An arginine stands out on the binding surface of this target, an SCP2 domain-containing protein from Bordetella. It sits beside a stretch of methionines and leucines, and the starting design, an 86-residue helical minibinder, brings both acidic and basic side chains up to it. Nothing here has been measured: the structures and the effects on binding are all computed.

Target sequence: MPCRVVPNTPAIFCHGKRAMFFEDIERIRSALQRSGRKYLTPRLEAVLGTVYQLKRGEESVYLCVEPSMAVRKHAHRPHCTIELGAPDWDTVLSGERSIMSKVLAGKCGFLKHERRYIMHFSMLLQAVLLEEKQ

Starting binder: MNDLDDAEDEAADEGLTRDELLDRLEIAMEFLSMYVRHLRDVVEMMRRAKSPREKRAYRRLFRFILREMRVTMRKLARYWRALRRR

Folding the sequences together gives this model.
């Protein structure tokens, strides 16, 4: 079943009818690009240059966080993979819950050395999403 | 809204082994340590903030981190209680 919908998604293609995850990630990319810079404390600057693979089921979208807060198309070897089910992504992307709260609830498994990447991204994302709702 | 007692996120405590509970406890403590470091960064940003918009943003971030810490501490207490019942 071909998927033709994903111009900015890395080589992993999705099954078109569920391309909504890609568009959800595009929206948070825009929010990060627009509002994220003000939240870059010295410690949160560690997210810059980090490539995140965000997974919902078989759908993957890669987000590369750059110093300009621009998202890049290419992502060869992600530093961190964050996998959540669709209901959990819905609450994260709305800003209702943080990714870190999902990790604590056992909804997302990681190797220990990846926790710093997810912690930093989670804090930046949540701050931006909460601001955007105002 | 991140501090909601919608802790139904996890009734998983009853199904966790002792080792799994210890892992959850370790992760929660690691998060708390990270949150404290970020709170200090935010206080410094608040000292340097020049505009009312910046001040409001940093106050929101500060409150968000406090809320996350409160949720995390409640989970710590739950995991500890579950461990003691083992």
């Amino acid at each position: 079943m071909p998927c033709r919908v994903v111009p900015n998604t890395p080589a992993i293609f999705c099954h078109g009818k569920r391309a909504m995850f890609f568009e959800d990630i595009e929206r948070i990319r825009s929010a990060l690009q627009r509002s994220g810079r003000k939240y870059l404390t010295p410690r949160l600057e560690a997210v810059l240059g980090t490539v995140y693979q965000l997974k919902r089921g078989e759908e993957s979208v890669y987000l590369c966080v750059e110093p300009s807060m621009a998202v890049r198309k290419h992502a060869h070897r992600p530093h961190c993979t964050i996998e959540l089910g669709a209901p959990d992504w819905d609450t994260v992307l709305s800003g209702e819950r943080s990714i870190m709260s999902k990790v604590l609830a056992g909804k997302c498994g990681f190797l220990k050395h990846e926790r710093r990447y997810i912690m930093h991204f989670s804090m930046l994302l949540q701050a931006v999403l909460l601001e955007e709702k105002q | 809204m991140n501090d909601l007692d919608d802790a139904e996120d996890e009734a998983a405590d009853e199904g966790l082994t002792r080792d799994e509970l210890l892992d959850r406890l370790e992760i929660a403590m690691e998060f708390l340590s990270m949150y404290v470091r970020h709170l200090r960064d935010v206080v410094e940003m608040m000292r340097r903030a020049k505009s009312p918009r910046e001040k409001r943003a940093y106050r929101r971030l500060f409150r968000f981190i406090l809320r996350e810490m409160r949720v995390t501490m409640r989970k710590l207490a739950r995991y500890w209680r579950a461990l003691r019942r083992r």

That arginine is target R43, met by R37, H38 and D41 on binder helix 2. The same helix lays F31, M34 and Y35 across the hydrophobic patch around target M100, M119 and M123, while helix 3 runs from target Y39 to L104. Each round mutates the best design so far.

## Round 1: E30M

E30M is expected to weaken the complex greatly. In the starting binder, E30 on helix 2 lies against target R115 and forms a salt bridge with it. Methionine has a similar reach but no charge, so the missing ion pair is a likely cause, although the mutant cannot be placed reliably enough to inspect. The starting design stays.

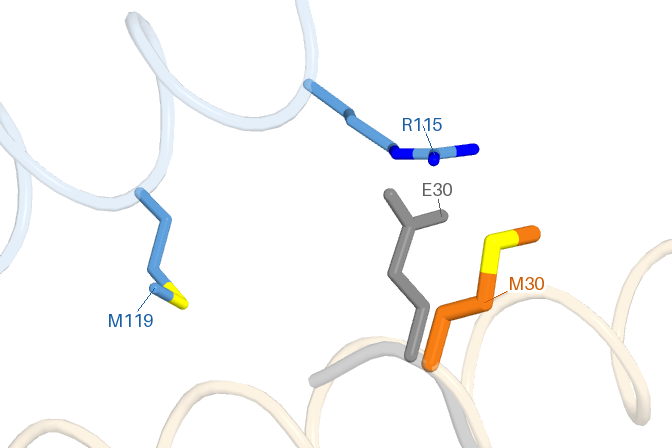
E30M near target R115 and M119, with the old side chain gray, the new one orange and target residues blue. Here and below, any dashes link polar atoms that lie close in one sampled model; the text goes by what most predictions agree on, which may be fewer bonds.

## Round 2: E30D+F31Y+E68P

This variant shows a large predicted loss in affinity, and its position on the target is uncertain. It shortens the acid paired with target R115, adds a hydroxyl to the ring in the hydrophobic patch, and replaces the hydrogen-bond partner of target S98 with a proline that could distort helix 3. Any of these might do the damage, and none is kept.

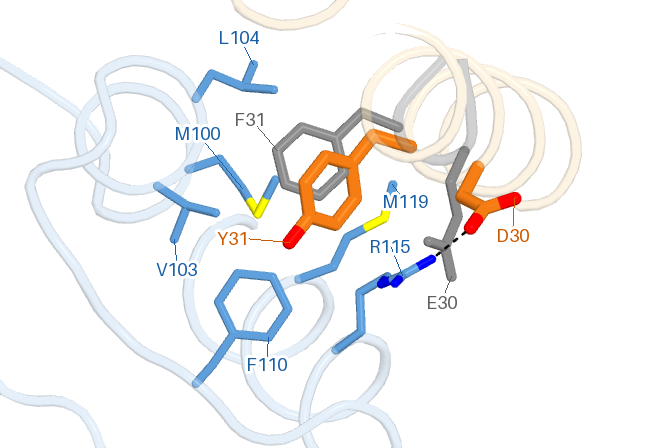
F31Y and E30D with target M100, V103, L104, F110, R115 and M119.

## Round 3: I27F+Y35V

With I27F+Y35V in place, the binder is predicted to bind about as well as before. On helix 2, I27 touches target R115, whereas F27 also reaches M100, V103, F110 and M119. Binder Y35 rests on target M100 and M123, but the smaller valine only grazes M123. A gain at one position may offset a loss at the other, and the pair is left behind.

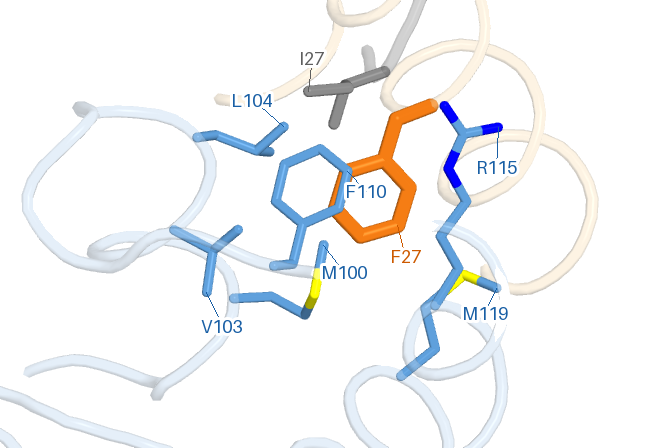
I27F among target M100, V103, L104, F110, R115 and M119.

## Round 4: N2S+I27T

N2S+I27T yields a binder computed to be roughly equivalent to the start, which remains the best design so far. Binder N2, in a loop, only brushes target E96 and R97, so serine has little to lose. T27 leans on target R115 as isoleucine does, suggesting that a smaller, more polar branched side chain serves here too.

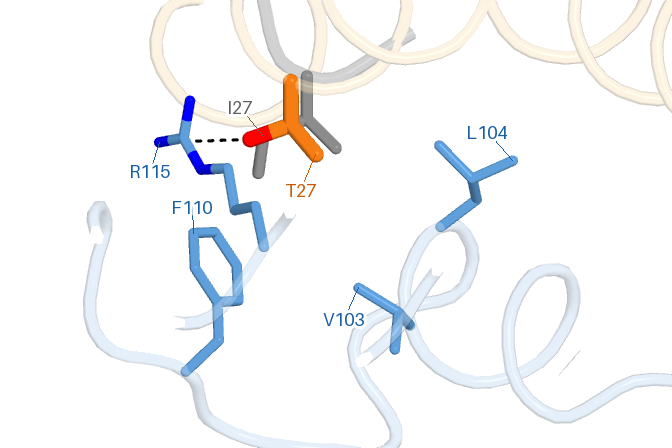
I27T beside target V103, L104, F110 and R115.

## Round 5: E30M+Y35H

E30M+Y35H is expected to leave the complex far weaker, and is dropped. No trustworthy bound arrangement emerges. The charge facing target R115 is gone again, and a more polar ring replaces the tyrosine on target M100 and M123. Since E30M alone has a severe effect, we learn little about the histidine except that it offers no rescue.

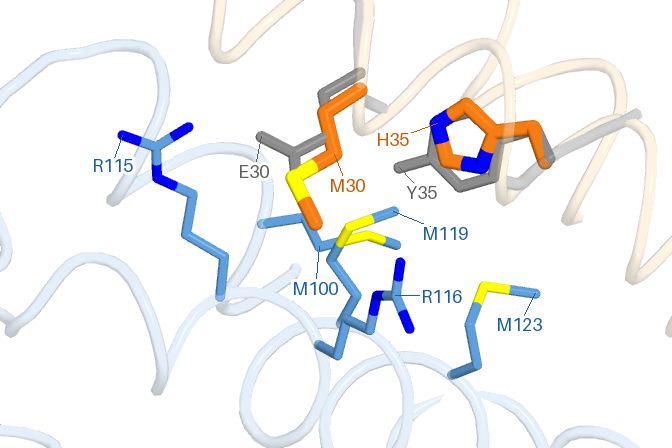
E30M and Y35H with target M100, R115, R116, M119 and M123.

## Round 6: E68T

Variant E68T comes out with a loss in predicted affinity. From helix 3, E68 hydrogen-bonds to S98 in a target loop, while threonine makes no lasting contact, probably because it is too short. Binder T72 also leaves target L104. Gains elsewhere, including a hydrogen bond from binder H38 to target H120, apparently do not compensate, so glutamate stays.

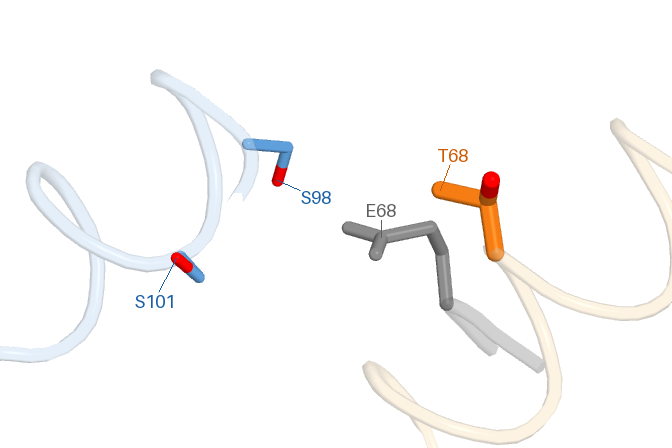
E68T opposite target S98 and S101.

## Round 7: R37W+R53N

Carrying R37W+R53N, the binder is modelled as binding much the same. Tryptophan keeps the contact from helix 2 to target R43 without the like charge. On helix 3, asparagine removes a positive charge near target K38 but also gives up a salt bridge to target E131. Relieved repulsion and lost attraction may cancel, and neither mutation is adopted.

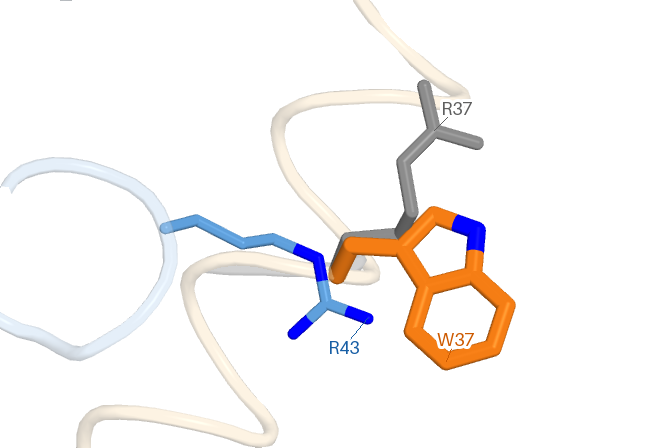
R37W next to target R43.

## Round 8: N2S+D6S+E68S

These mutations yield a predicted looser binder and are discarded. Binder position 2 stays at the fringe of target R97, and position 6 on helix 1 has no stable partner before or after. S68, like threonine, fails to hold the hydrogen bond to target S98. That makes E68S the likeliest cause, though it is not tested alone.

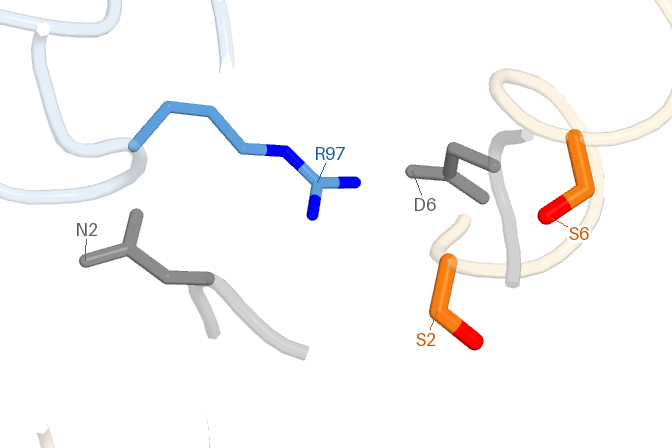
N2S and D6S near target R97, with the old binder superimposed on the new pose.

## Round 9: E10M+F31Y+A57Q

E10M+F31Y+A57Q is expected to weaken the complex. Binder position 10 stays off the interface, and position 57 on helix 3 trades target Y39 for K38. Y31 retains the phenylalanine's hydrophobic partners and adds target R115, while binder Y35 slips off target M100. Burying a hydroxyl in a greasy patch could be costly, but the glutamine may also contribute. The set is not kept.

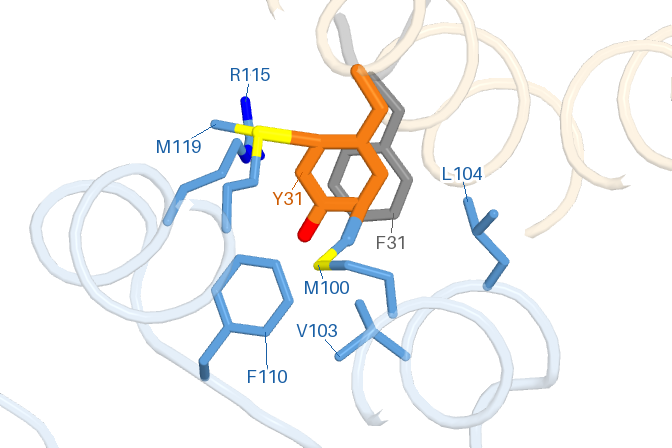
F31Y against target M100, V103, L104, F110, R115 and M119.

## Round 10: F31M+H38D

For F31M+H38D, computed affinity falls, so the starting design still stands. M31 misses target V103, which the aromatic ring reaches. D38 makes a salt bridge to target R43 and still touches M123, but loses the histidine's contact with target L44. Poorer hydrophobic coverage may outweigh the new ion pair, though the two mutations cannot be separated.

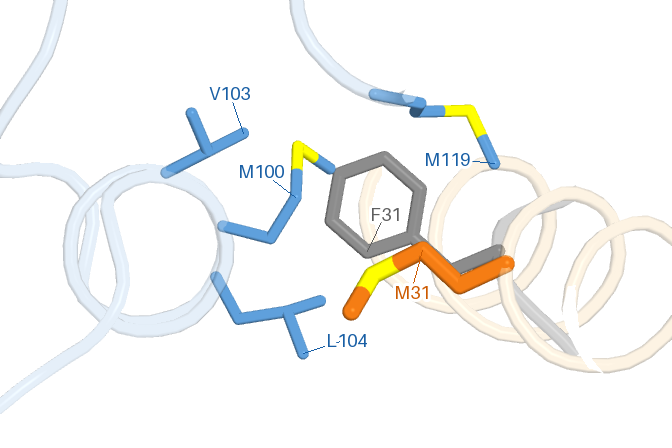
F31M with target M100, V103, L104 and M119.

## Round 11: M34A+K75A

With M34A+K75A in place, the binder is predicted to bind better, and it becomes the best design so far. Both alanines keep the old partners: target M119 for position 34 on helix 2, and target L104 for position 75 on helix 3. Binder Y35 shifts from target M100 to M119, and binder D41 gains a hydrogen bond to the backbone of target R43.

Alanine favors helices, and taking a charged lysine away from a leucine is chemically reasonable. Smaller side chains may also let the binder settle differently, but neither mutation can be credited alone.

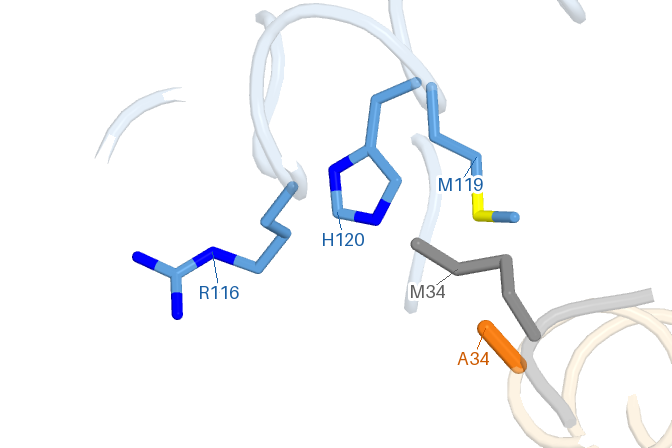
M34A facing target R116, M119 and H120.

## Round 12: D41E

Applied to this new design, D41E yields a binder of about equal predicted affinity. Either acid on helix 2 touches target P42 and holds target R43 through a salt bridge and a backbone hydrogen bond. Glutamate adds a hydrogen bond to target T41, but a backbone hydrogen bond between binder R37 and target R43 disappears. It looks like an even trade, and aspartate stays.

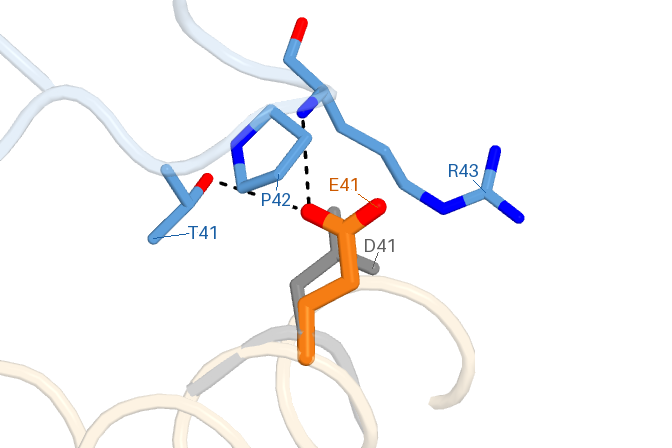
D41E alongside target T41, P42 and R43.

## Round 13: F64I

F64I is expected to strengthen the complex, and it is carried forward. On helix 3, phenylalanine sits against target A127 and L130, and isoleucine keeps both while adding Q126. Nearby, binder A57 and R60 settle onto target Y39 as binder L61 leaves it. This gain belongs to a single mutation, perhaps because the compact branched side chain lets the helices nest better than the ring does.

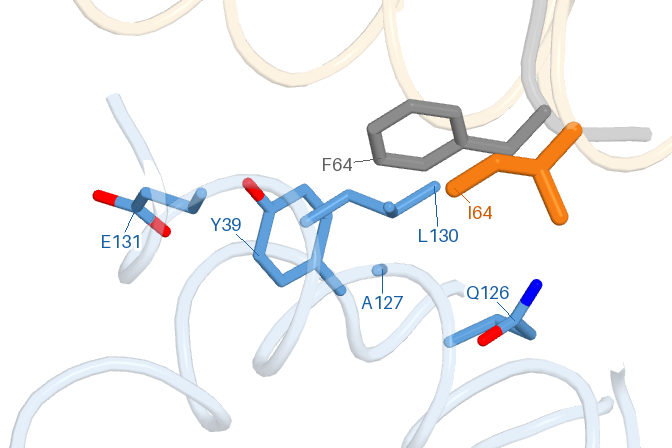
F64I with target Y39, Q126, A127, L130 and E131.

## Round 14: A57T+R67K

Variant A57T+R67K shows no appreciable change in computed affinity and is set aside. Threonine meets target K38 and Y39 just as alanine does. Further along helix 3, R67 hydrogen-bonds to the backbone of target E96, whereas lysine only skims the surface. Either that bond is worth little or threonine makes up for it.

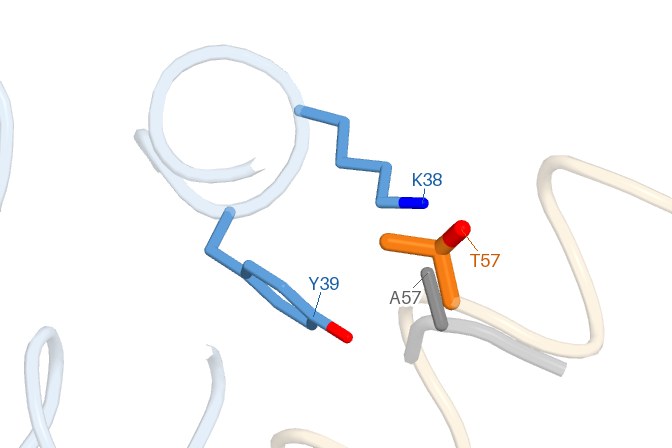
A57T beside target K38 and Y39.

## Round 15: Y79W

With Y79W, the binder is expected to hold the target about equally well. The tyrosine on helix 3 hydrogen-bonds to the backbone of target L104, and tryptophan instead lies against that leucine. Nonpolar contact seems to stand in for the polar one without net benefit, so tyrosine remains.

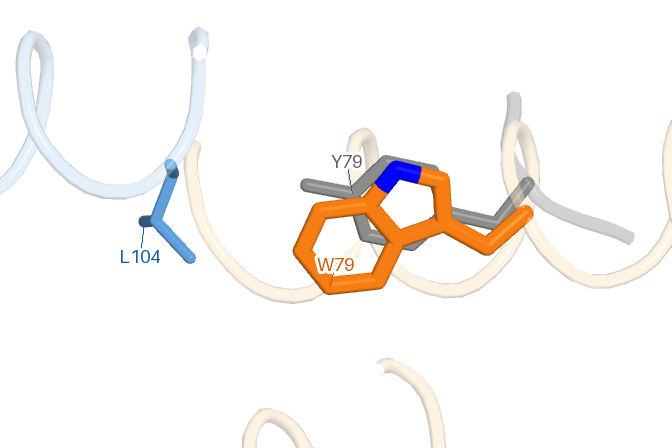
Y79W at target L104.

## Round 16: R24Q

R24Q yields a binder modelled as on a par with the best design so far, and is not retained. R24 on helix 2 makes only glancing contact with target L104, A105 and G106, and glutamine has no persistent partner. The position appears too peripheral for this exchange to matter.

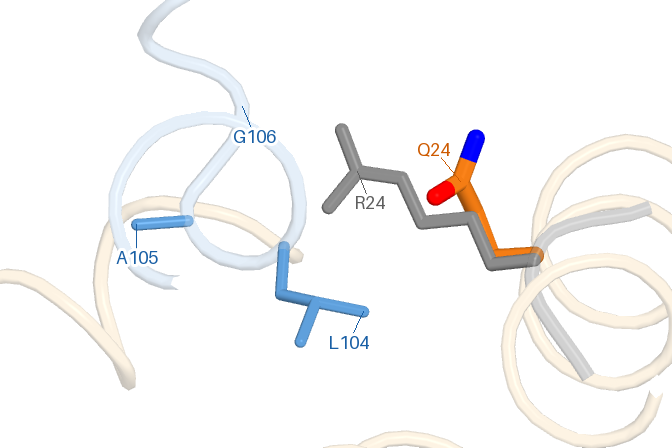
R24Q near target L104, A105 and G106.

## Round 17: I27T+A34M+A57S

I27T+A34M+A57S is expected to strengthen the complex, and all three are kept. Binder position 27 moves from target R115 to F110. The restored M34 reaches target R116 as well as M119, while S57 keeps alanine's contacts with target K38 and Y39. Binder M45 also comes to rest on target P42.

The wider reach of methionine is a plausible contributor, but no variant isolates it. Its return does suggest that the gain in round 11 need not depend on a small residue at position 34.

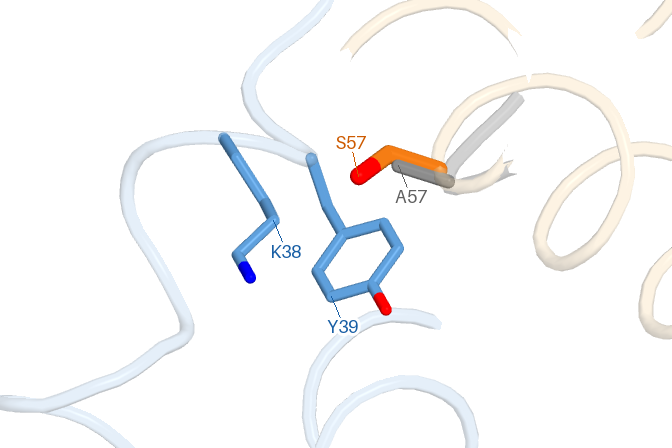
A57S next to target K38 and Y39.

## The best design

The round 17 design is the best overall, predicted to bind far better than the start and with a confidently modelled interface. Its net mutations are I27T+A57S+F64I+K75A.

Final binder: MNDLDDAEDEAADEGLTRDELLDRLETAMEFLSMYVRHLRDVVEMMRRAKSPREKRSYRRLFRIILREMRVTMRALARYWRALRRR

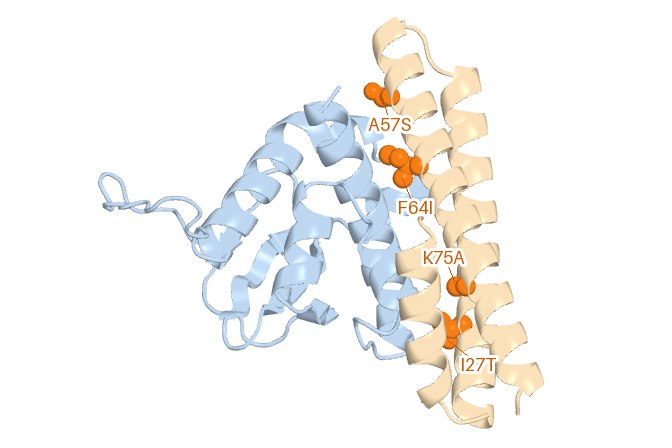
The whole final complex, with the target pale blue, the binder pale orange and side chains that differ from the start as orange spheres.

## What this target wants

The predictions favor a hydrophobic center on binder helix 2, with F31 on target M100, V103, L104 and M119, supported by M34 and Y35. Target R43 is well served by binder H38 and an acid of either length at 41. On helix 3, they favor isoleucine over phenylalanine at 64, against target Q126, A127 and L130, and a glutamate at 68 to reach target S98. Small side chains fit at binder 57 and 75, and either tyrosine or tryptophan suits 79.

The clearest thing to avoid is replacing binder E30 with methionine, although that evidence comes from the starting design, and the salt bridge to target R115 is not among the final contacts. The predictions also disfavor short polar residues at 68. Tyrosine or methionine at 31, aspartate at 30 or 38, and proline at 68 appear only in combinations predicted to bind worse, so they call for caution even though their individual effects are unknown.